# Fitting a helical minibinder to the loops of a NIPSNAP domain

A site built largely from loops poses a mixed chemical problem: a binder has to cover greasy aromatic rings while accommodating the polar backbone that runs beside them. Here the site belongs to a NIPSNAP domain-containing protein from Chloroflexota, and its partner is a 93-residue minibinder. Every structure and change in binding described is a computed prediction, not a measurement.

Target sequence: MLIVRDIFQVKWGQSNATVALFKEIRTMAEAKGGKGFATRILTDASGPFFTVVIESEVANLGEWERTLKERFADPDFAAWFARSAALVETGRREFYNLEG

Starting binder: GPSRRARYRAARAALRRVAPRFLQKGLEQVDQGEEIDDDQLEDARQFLHGYVEHVLSPGLIDEDIDDLKDLADDLNDDIAARVRARARARAAQ

Modelled complex:
Amino acid sequence: MLIVRDIFQVKWGQSNATVALFKEIRTMAEAKGGKGFATRILTDASGPFFTVVIESEVANLGEWERTLKERFADPDFAAWFARSAALVETGRREFYNLEG
Amino acid sequence: GPSRRARYRAARAALRRVAPRFLQKGLEQVDQGEEIDDDQLEDARQFLHGYVEHVLSPGLIDEDIDDLKDLADDLNDDIAARVRARARARAAQ
Repeated sequence: MLIVRDIFQVKWGQSNATVALFKEIRTMAEAKGGKGFATRILTDASGPFFTVVIESEVANLGEWERTLKERFADPDFAAWFARSAALVETGRREFYNLEG
Repeated sequence: GPSRRARYRAARAALRRVAPRFLQKGLEQVDQGEEIDDDQLEDARQFLHGYVEHVLSPGLIDEDIDDLKDLADDLNDDIAARVRARARARAAQ
């Protein structure tokens, strides 16, 4: 199993709004039968200011790529993405093996 | 190891060190022409409180933590005032 960690630097004072947007899209994904998306939403305690970390779970990289394509083909996800992108200054994605 | 008083003094100093850096990032956003509204200022107050609660709190008693949260409130009030003042000054140019 892979953990997908999306690490965003968001605009000053936009952590709550960003967290709310990810909670919204998690609920929508679950309603459409999706699992493992945004299982944890974290904010900076001491690192770079206004960091939001999104952790998702997926079986392997091929499944992640398939899921990503399906999500961006969905107009609801695309509309949500445009809203969240307005708050994000930079981001990166990291993949981890789940060991326990 | 350090006494409780020494740990408190170190935590207080750390809070006073981090607040100006946090403010500076907000002022940079204003200087770039971005608006910072009251919802953003309220959101920003949560950082220093979380920093006290989760980063600075180990080895402190509840009274020390409450004192640090009071300091965080004072620092947050100053941050909000300075961000608003910078925004007004920029709008007047």

Each trial makes substitutions in the working design, meaning the best binder so far, and is compared with it.

## The polar edges

Trial 1 changes binder glutamate 34 to aspartate and leucine 41 to phenylalanine. Glu34, in a loop, forms a salt bridge with target Lys11, while Leu41 on helix 2 rests against target Trp12. The model suggests that the pair leaves affinity far lower than before. No reliable complex emerges, so neither the shorter acid nor the bulkier ring can be singled out.

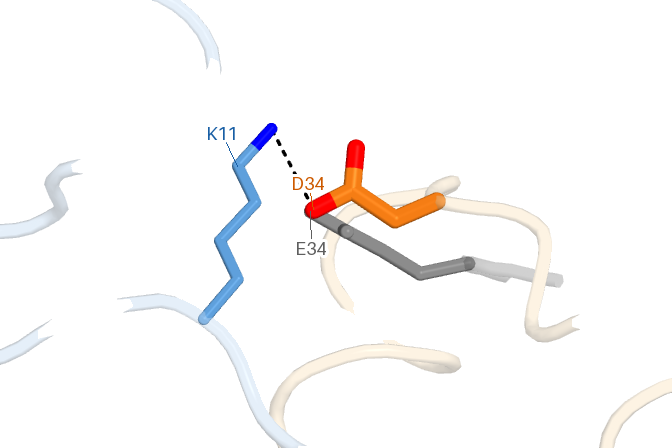
Glutamate 34 to aspartate beside target Lys11, with the old side chain gray, the new one orange and the target blue. Each close-up shows one of several predicted models, with close polar atoms joined by dashes; the discussion ignores those that don't recur across predictions.

Trial 2 changes glutamine 46 to glutamate on helix 2, where the amide hydrogen-bonds to target Asn16. Set against the working design, the variant is predicted to underperform. Its placement is uncertain, but trading a neutral hydrogen-bond donor for a charge may spoil the pairing.

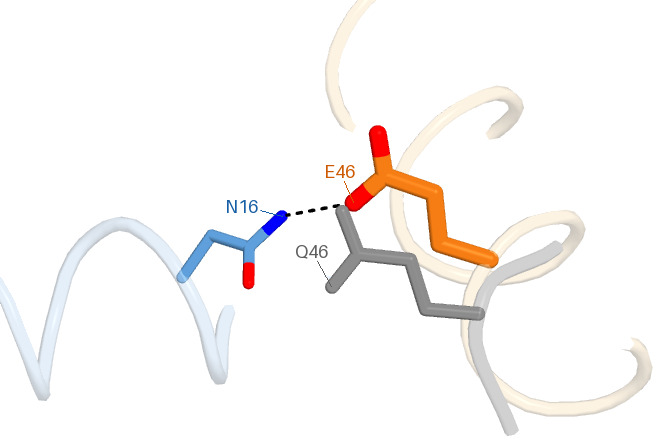
Glutamine 46 to glutamate beside target Asn16.

## Helix 1 and the aromatic patch

Trial 3 examines phenylalanine 22 to leucine. Binder Phe22 lies against target Trp12, Phe49 and Phe50, and its backbone hydrogen-bonds to that tryptophan. Predicted binding is greatly enhanced, and Leu22 enters the working design. Leucine keeps all those contacts, although binder Asp43 loses hydrogen bonds to the target's Gln14 backbone and Asn16 side chain, and binder Tyr51 leaves target Ser46. The contacts do not explain the gain; perhaps a smaller hydrophobe settles more easily among the rings.

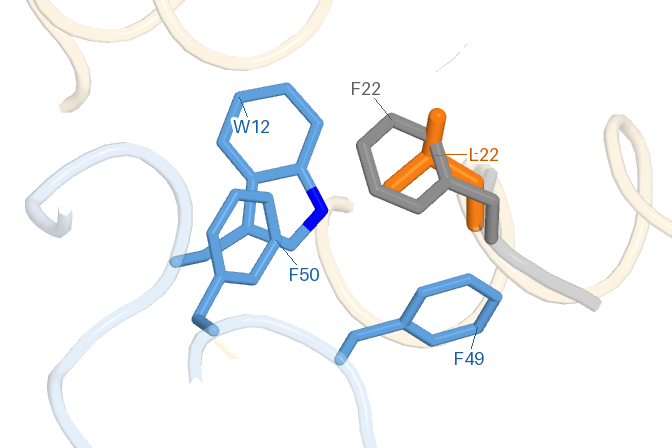
Phenylalanine 22 to leucine among target Trp12, Phe49 and Phe50.

Trial 4 changes glycine 26 to valine, at a position that only grazes target Trp12. The expected effect on affinity is severely detrimental. The model finds no dependable binding arrangement, possibly because valine fills space that the tryptophan needs.

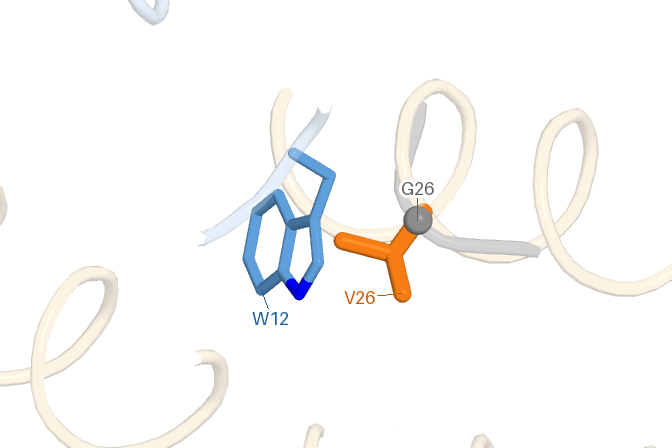
Glycine 26 to valine beside target Trp12.

Trial 5 changes leucine 22 to isoleucine, replacing the residue nestled among target Trp12, Phe49 and Phe50. The model suggests that this leaves affinity lower than before. Ile22 keeps the backbone hydrogen bond but misses target Phe50, and binder Lys25 parts from target Phe49. New contacts elsewhere, including binder Ala44 with target Phe50, do not compensate. Branching closer to the backbone probably suits this patch less well.

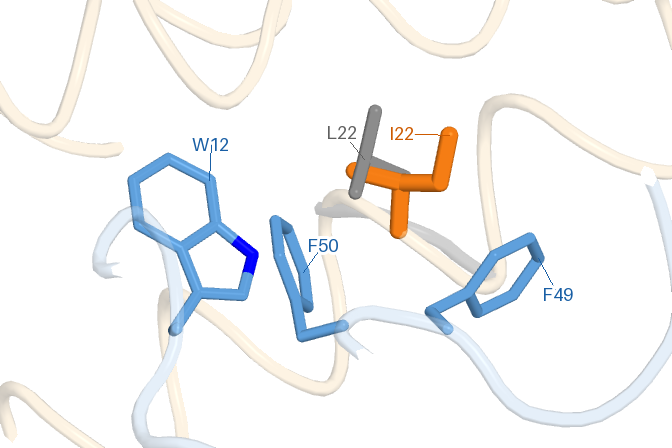
Leucine 22 to isoleucine among target Trp12, Phe49 and Phe50.

Trial 6 combines leucine 22 to glutamate, in the same aromatic patch, with lysine 25 to leucine, next to target Phe49. The pair is predicted to underperform the working design by a wide margin. Both positions keep their partners, while binder Val18 loses target Phe49 and helix 2 adds contacts with target Asn16 and Ser46. Burying a carboxylate among rings is a likely cost, though neither substitution is tested alone.

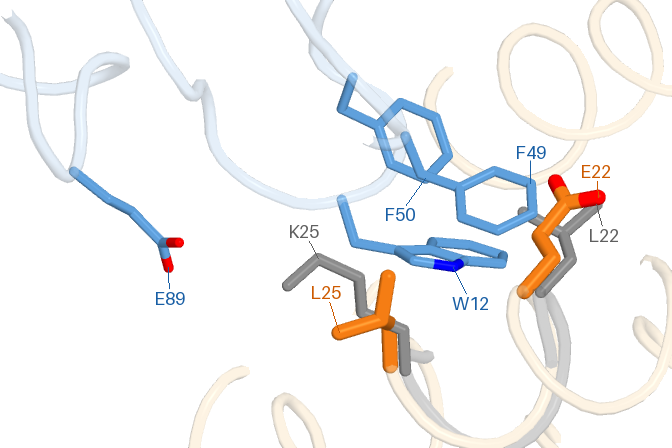
Leucine 22 to glutamate and lysine 25 to leucine, with target Trp12, Phe49, Phe50 and Glu89.

## Helices 2 and 3 around the target tryptophan

Trial 7 examines glutamine 40 to glutamate on helix 2. Binder Gln40 hydrogen-bonds to the backbone of target Trp12 and lies along Gly13 and Gln14 in the same loop. Modelled binding is sharply diminished, with no trustworthy pose. The amide may donate its hydrogen bond to a backbone carbonyl, which a carboxylate cannot do.

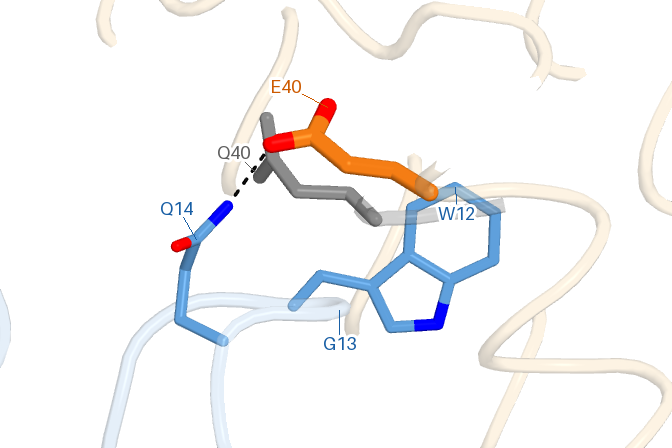
Glutamine 40 to glutamate beside target Trp12, Gly13 and Gln14.

Trial 8 changes isoleucine 79 to tyrosine on helix 3, where the binder also meets target Trp12. The computed effect on affinity is strongly detrimental. Tyr79 still touches that residue, so the contacts offer no explanation, though a large ring with a hydroxyl may be hard to accommodate.

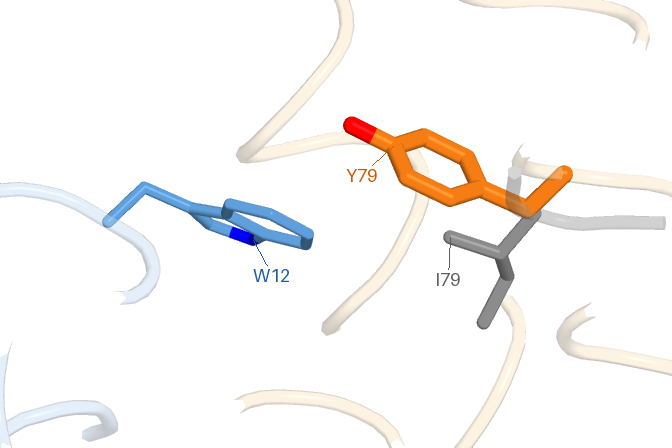
Isoleucine 79 to tyrosine beside target Trp12.

Trial 9 changes valine 83 to isoleucine, one turn along helix 3, where valine makes no lasting contact with the target. The model suggests that this leaves affinity higher than before, and Ile83 is carried forward. It now reaches target Trp12, so the extra carbon plausibly closes a small hydrophobic gap.

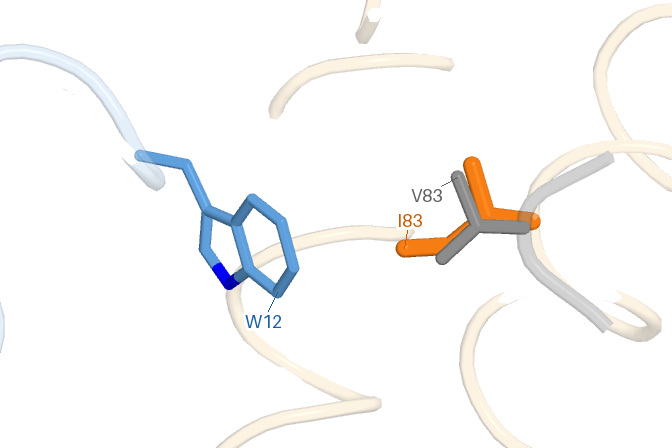
Valine 83 to isoleucine beside target Trp12.

Trial 10 repeats glutamine 40 to glutamate with binder Ile83 in place. Gln40 now touches target Trp12, Gly13 and Gln14 and retains its hydrogen bond to the tryptophan's backbone. The variant's predicted standing is far below the working design. Again no convincing complex forms, consistent with a need for a donor here.

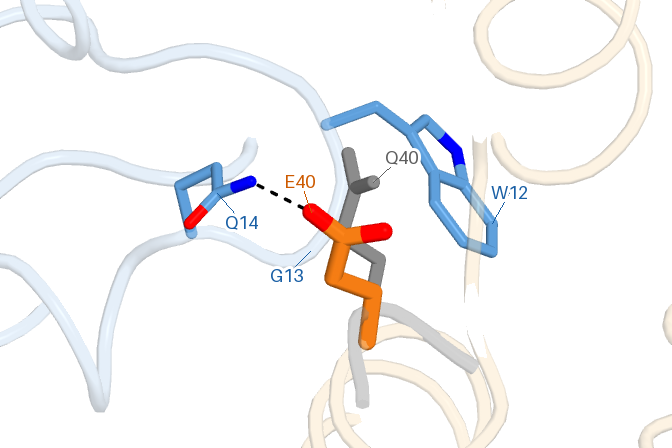
Glutamine 40 to glutamate against target Trp12, Gly13 and Gln14.

## The loop around target Phe49

Trial 11 examines lysine 25 to glutamate together with phenylalanine 47 to tryptophan. Binder Lys25 contacts target Trp12 and Phe49, and binder Phe47 meets Phe49 from helix 2. Predicted binding is greatly enhanced, and both substitutions join the working design. Glu25 retains only the Phe49 contact. Trp47 keeps its own, touches target Ser46 and hydrogen-bonds to target Asp44. The indole NH, a donor that phenylalanine lacks, offers an attractive explanation, but the gain belongs to the pair.

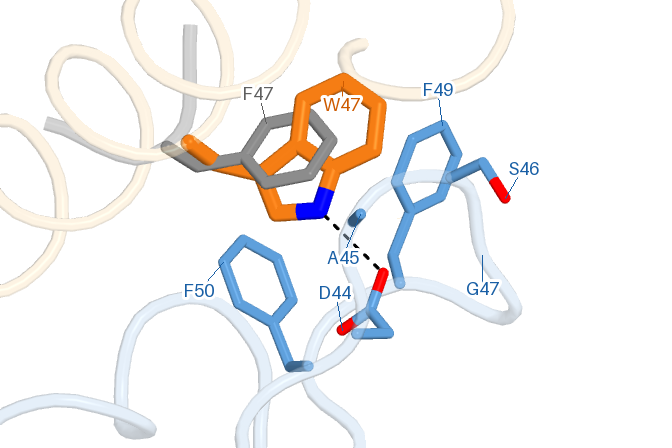
Phenylalanine 47 to tryptophan beside target Asp44, Ala45, Ser46, Gly47, Phe49 and Phe50.

## Helix 2 along the target backbone

Trial 12 pairs glutamine 40 to glutamate with aspartate 43 to glutamate. Binder Gln40 still bonds to the target Trp12 backbone, while binder Asp43 touches target Gly13 and bonds to the backbone of target Ser15 and Asn16. The expected effect on affinity is heavily detrimental. Glu40 keeps its packing but loses its hydrogen bond. Glu43 keeps its bonds and adds contacts with target Gln14, Phe50 and the Asn16 side chain. Extra contacts need not mean a better fit, although each substitution's share of the loss is unclear.

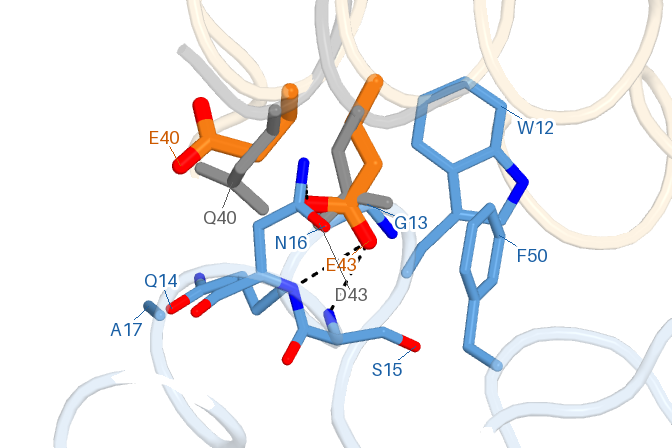
Glutamine 40 to glutamate and aspartate 43 to glutamate, with target Trp12 through Ala17 and Phe50.

Trial 13 makes glutamine 40 to glutamate alone, removing the same amide from beside the target Trp12 backbone. The model suggests that affinity ends up lower than before. Glu40 stays against the loop and hydrogen-bonds to target Gln14 instead, which apparently cannot replace the original bond.

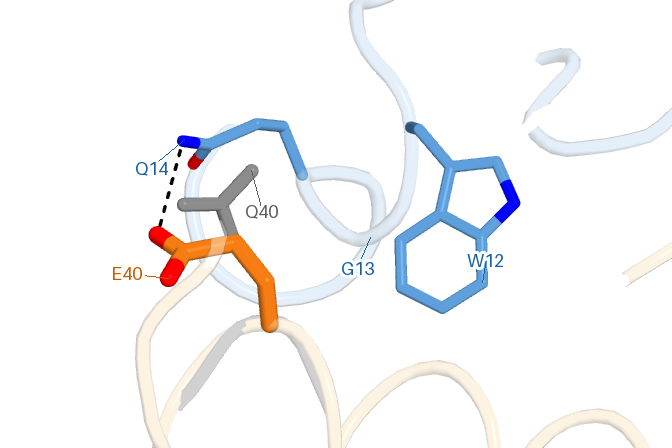
Glutamine 40 to glutamate near target Trp12, Gly13 and Gln14.

Trial 14 changes aspartate 43 to lysine, reversing the charge that faces the backbone of target Ser15 and Asn16. The variant is predicted to fall far short of the working design. Lys43 touches target Gly13 and hydrogen-bonds to Asn16, but the backbone bonds vanish, as does binder Tyr51's contact with target Ser46. Aspartate probably caps the start of a target helix by accepting bonds from free NH groups, a role lysine cannot fill.

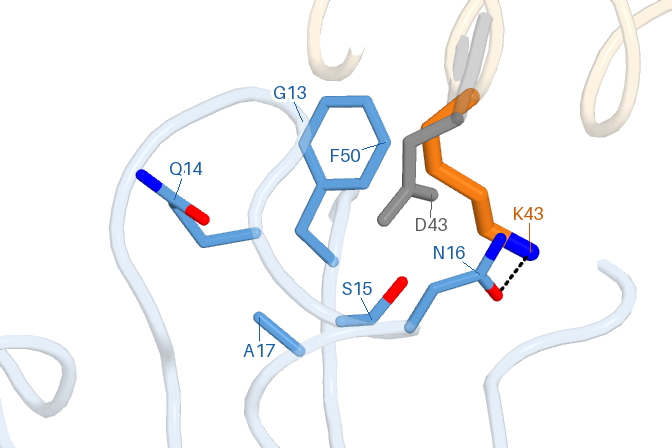
Aspartate 43 to lysine, with target Gly13 through Ala17 and Phe50.

## The rim near target Lys11 and Trp12

Trial 15 examines glutamine 29 to tryptophan on helix 1 with alanine 44 to leucine on helix 2. Both original residues touch target Trp12. Computed binding is greatly diminished. Both replacements keep that contact, and Trp29 also reaches target Lys11 and Glu89, but binder Leu22 loses its packing against Trp12. The combined bulk may push the target ring out of its seat.

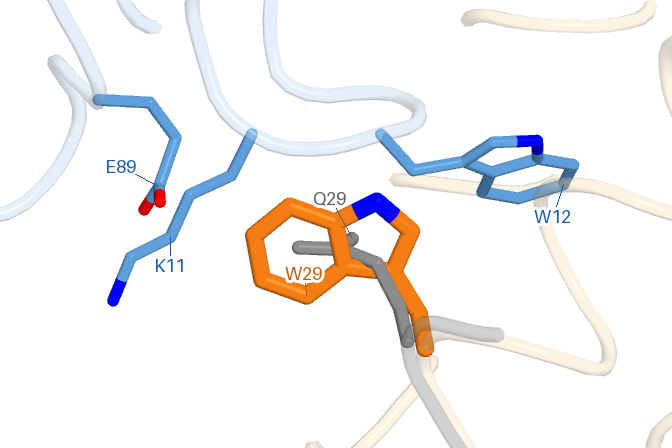
Glutamine 29 to tryptophan beside target Lys11, Trp12 and Glu89.

Trial 16 changes glutamate 34 to leucine in the binder loop, where the acid now only brushes target Lys11. Essentially no effect on affinity is expected, and the working design keeps Glu34. Leucine makes equally marginal contact, suggesting that charge here matters little in this design.

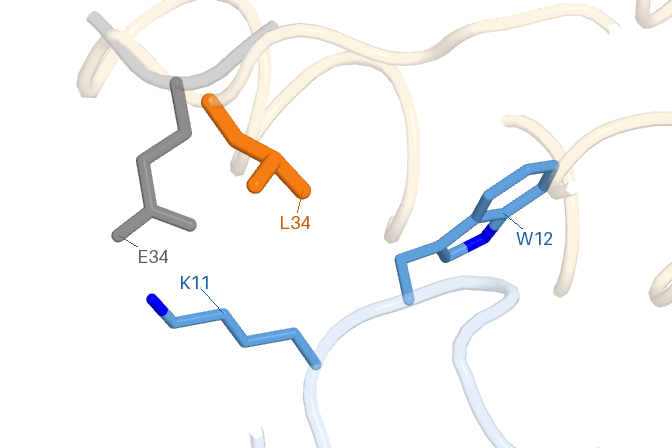
Glutamate 34 to leucine near target Lys11 and Trp12.

## The whole interface

The best design is the variant from trial 11, predicted to bind far better than the start through a confidently modelled interface. It carries phenylalanine 22 to leucine, lysine 25 to glutamate, phenylalanine 47 to tryptophan and valine 83 to isoleucine.

Final binder: GPSRRARYRAARAALRRVAPRLLQEGLEQVDQGEEIDDDQLEDARQWLHGYVEHVLSPGLIDEDIDDLKDLADDLNDDIAARIRARARARAAQ

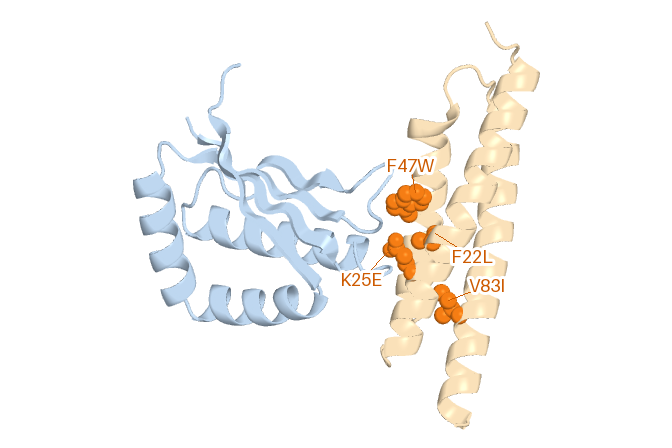
The final complex, with the target pale blue, the binder pale orange and side chains that differ from the start as orange spheres.

The predictions favor a closely fitted aliphatic lining around target Trp12, supplied by binder Leu22, Ile36, Leu41, Ala44, Ile79 and Ile83, with Gly26 apparently leaving room. Target Phe49 is covered by binder Val18, Arg21, Leu22, Glu25 and Trp47. The last two are favored as a pair, with Trp47 also bonding to target Asp44. Along the target's polar stretch, the preferred binder groups are neutral amides at 40 and 46 and a short carboxylate at 43, while position 34 tolerates either glutamate or leucine.

The predictions argue against glutamate at binder position 40 or 46, lysine at 43, valine at 26, tyrosine at 79, and phenylalanine or isoleucine at 22. On the weaker evidence of paired substitutions, they also discourage a negative charge at 22 and added bulk at 29, 41 and 44.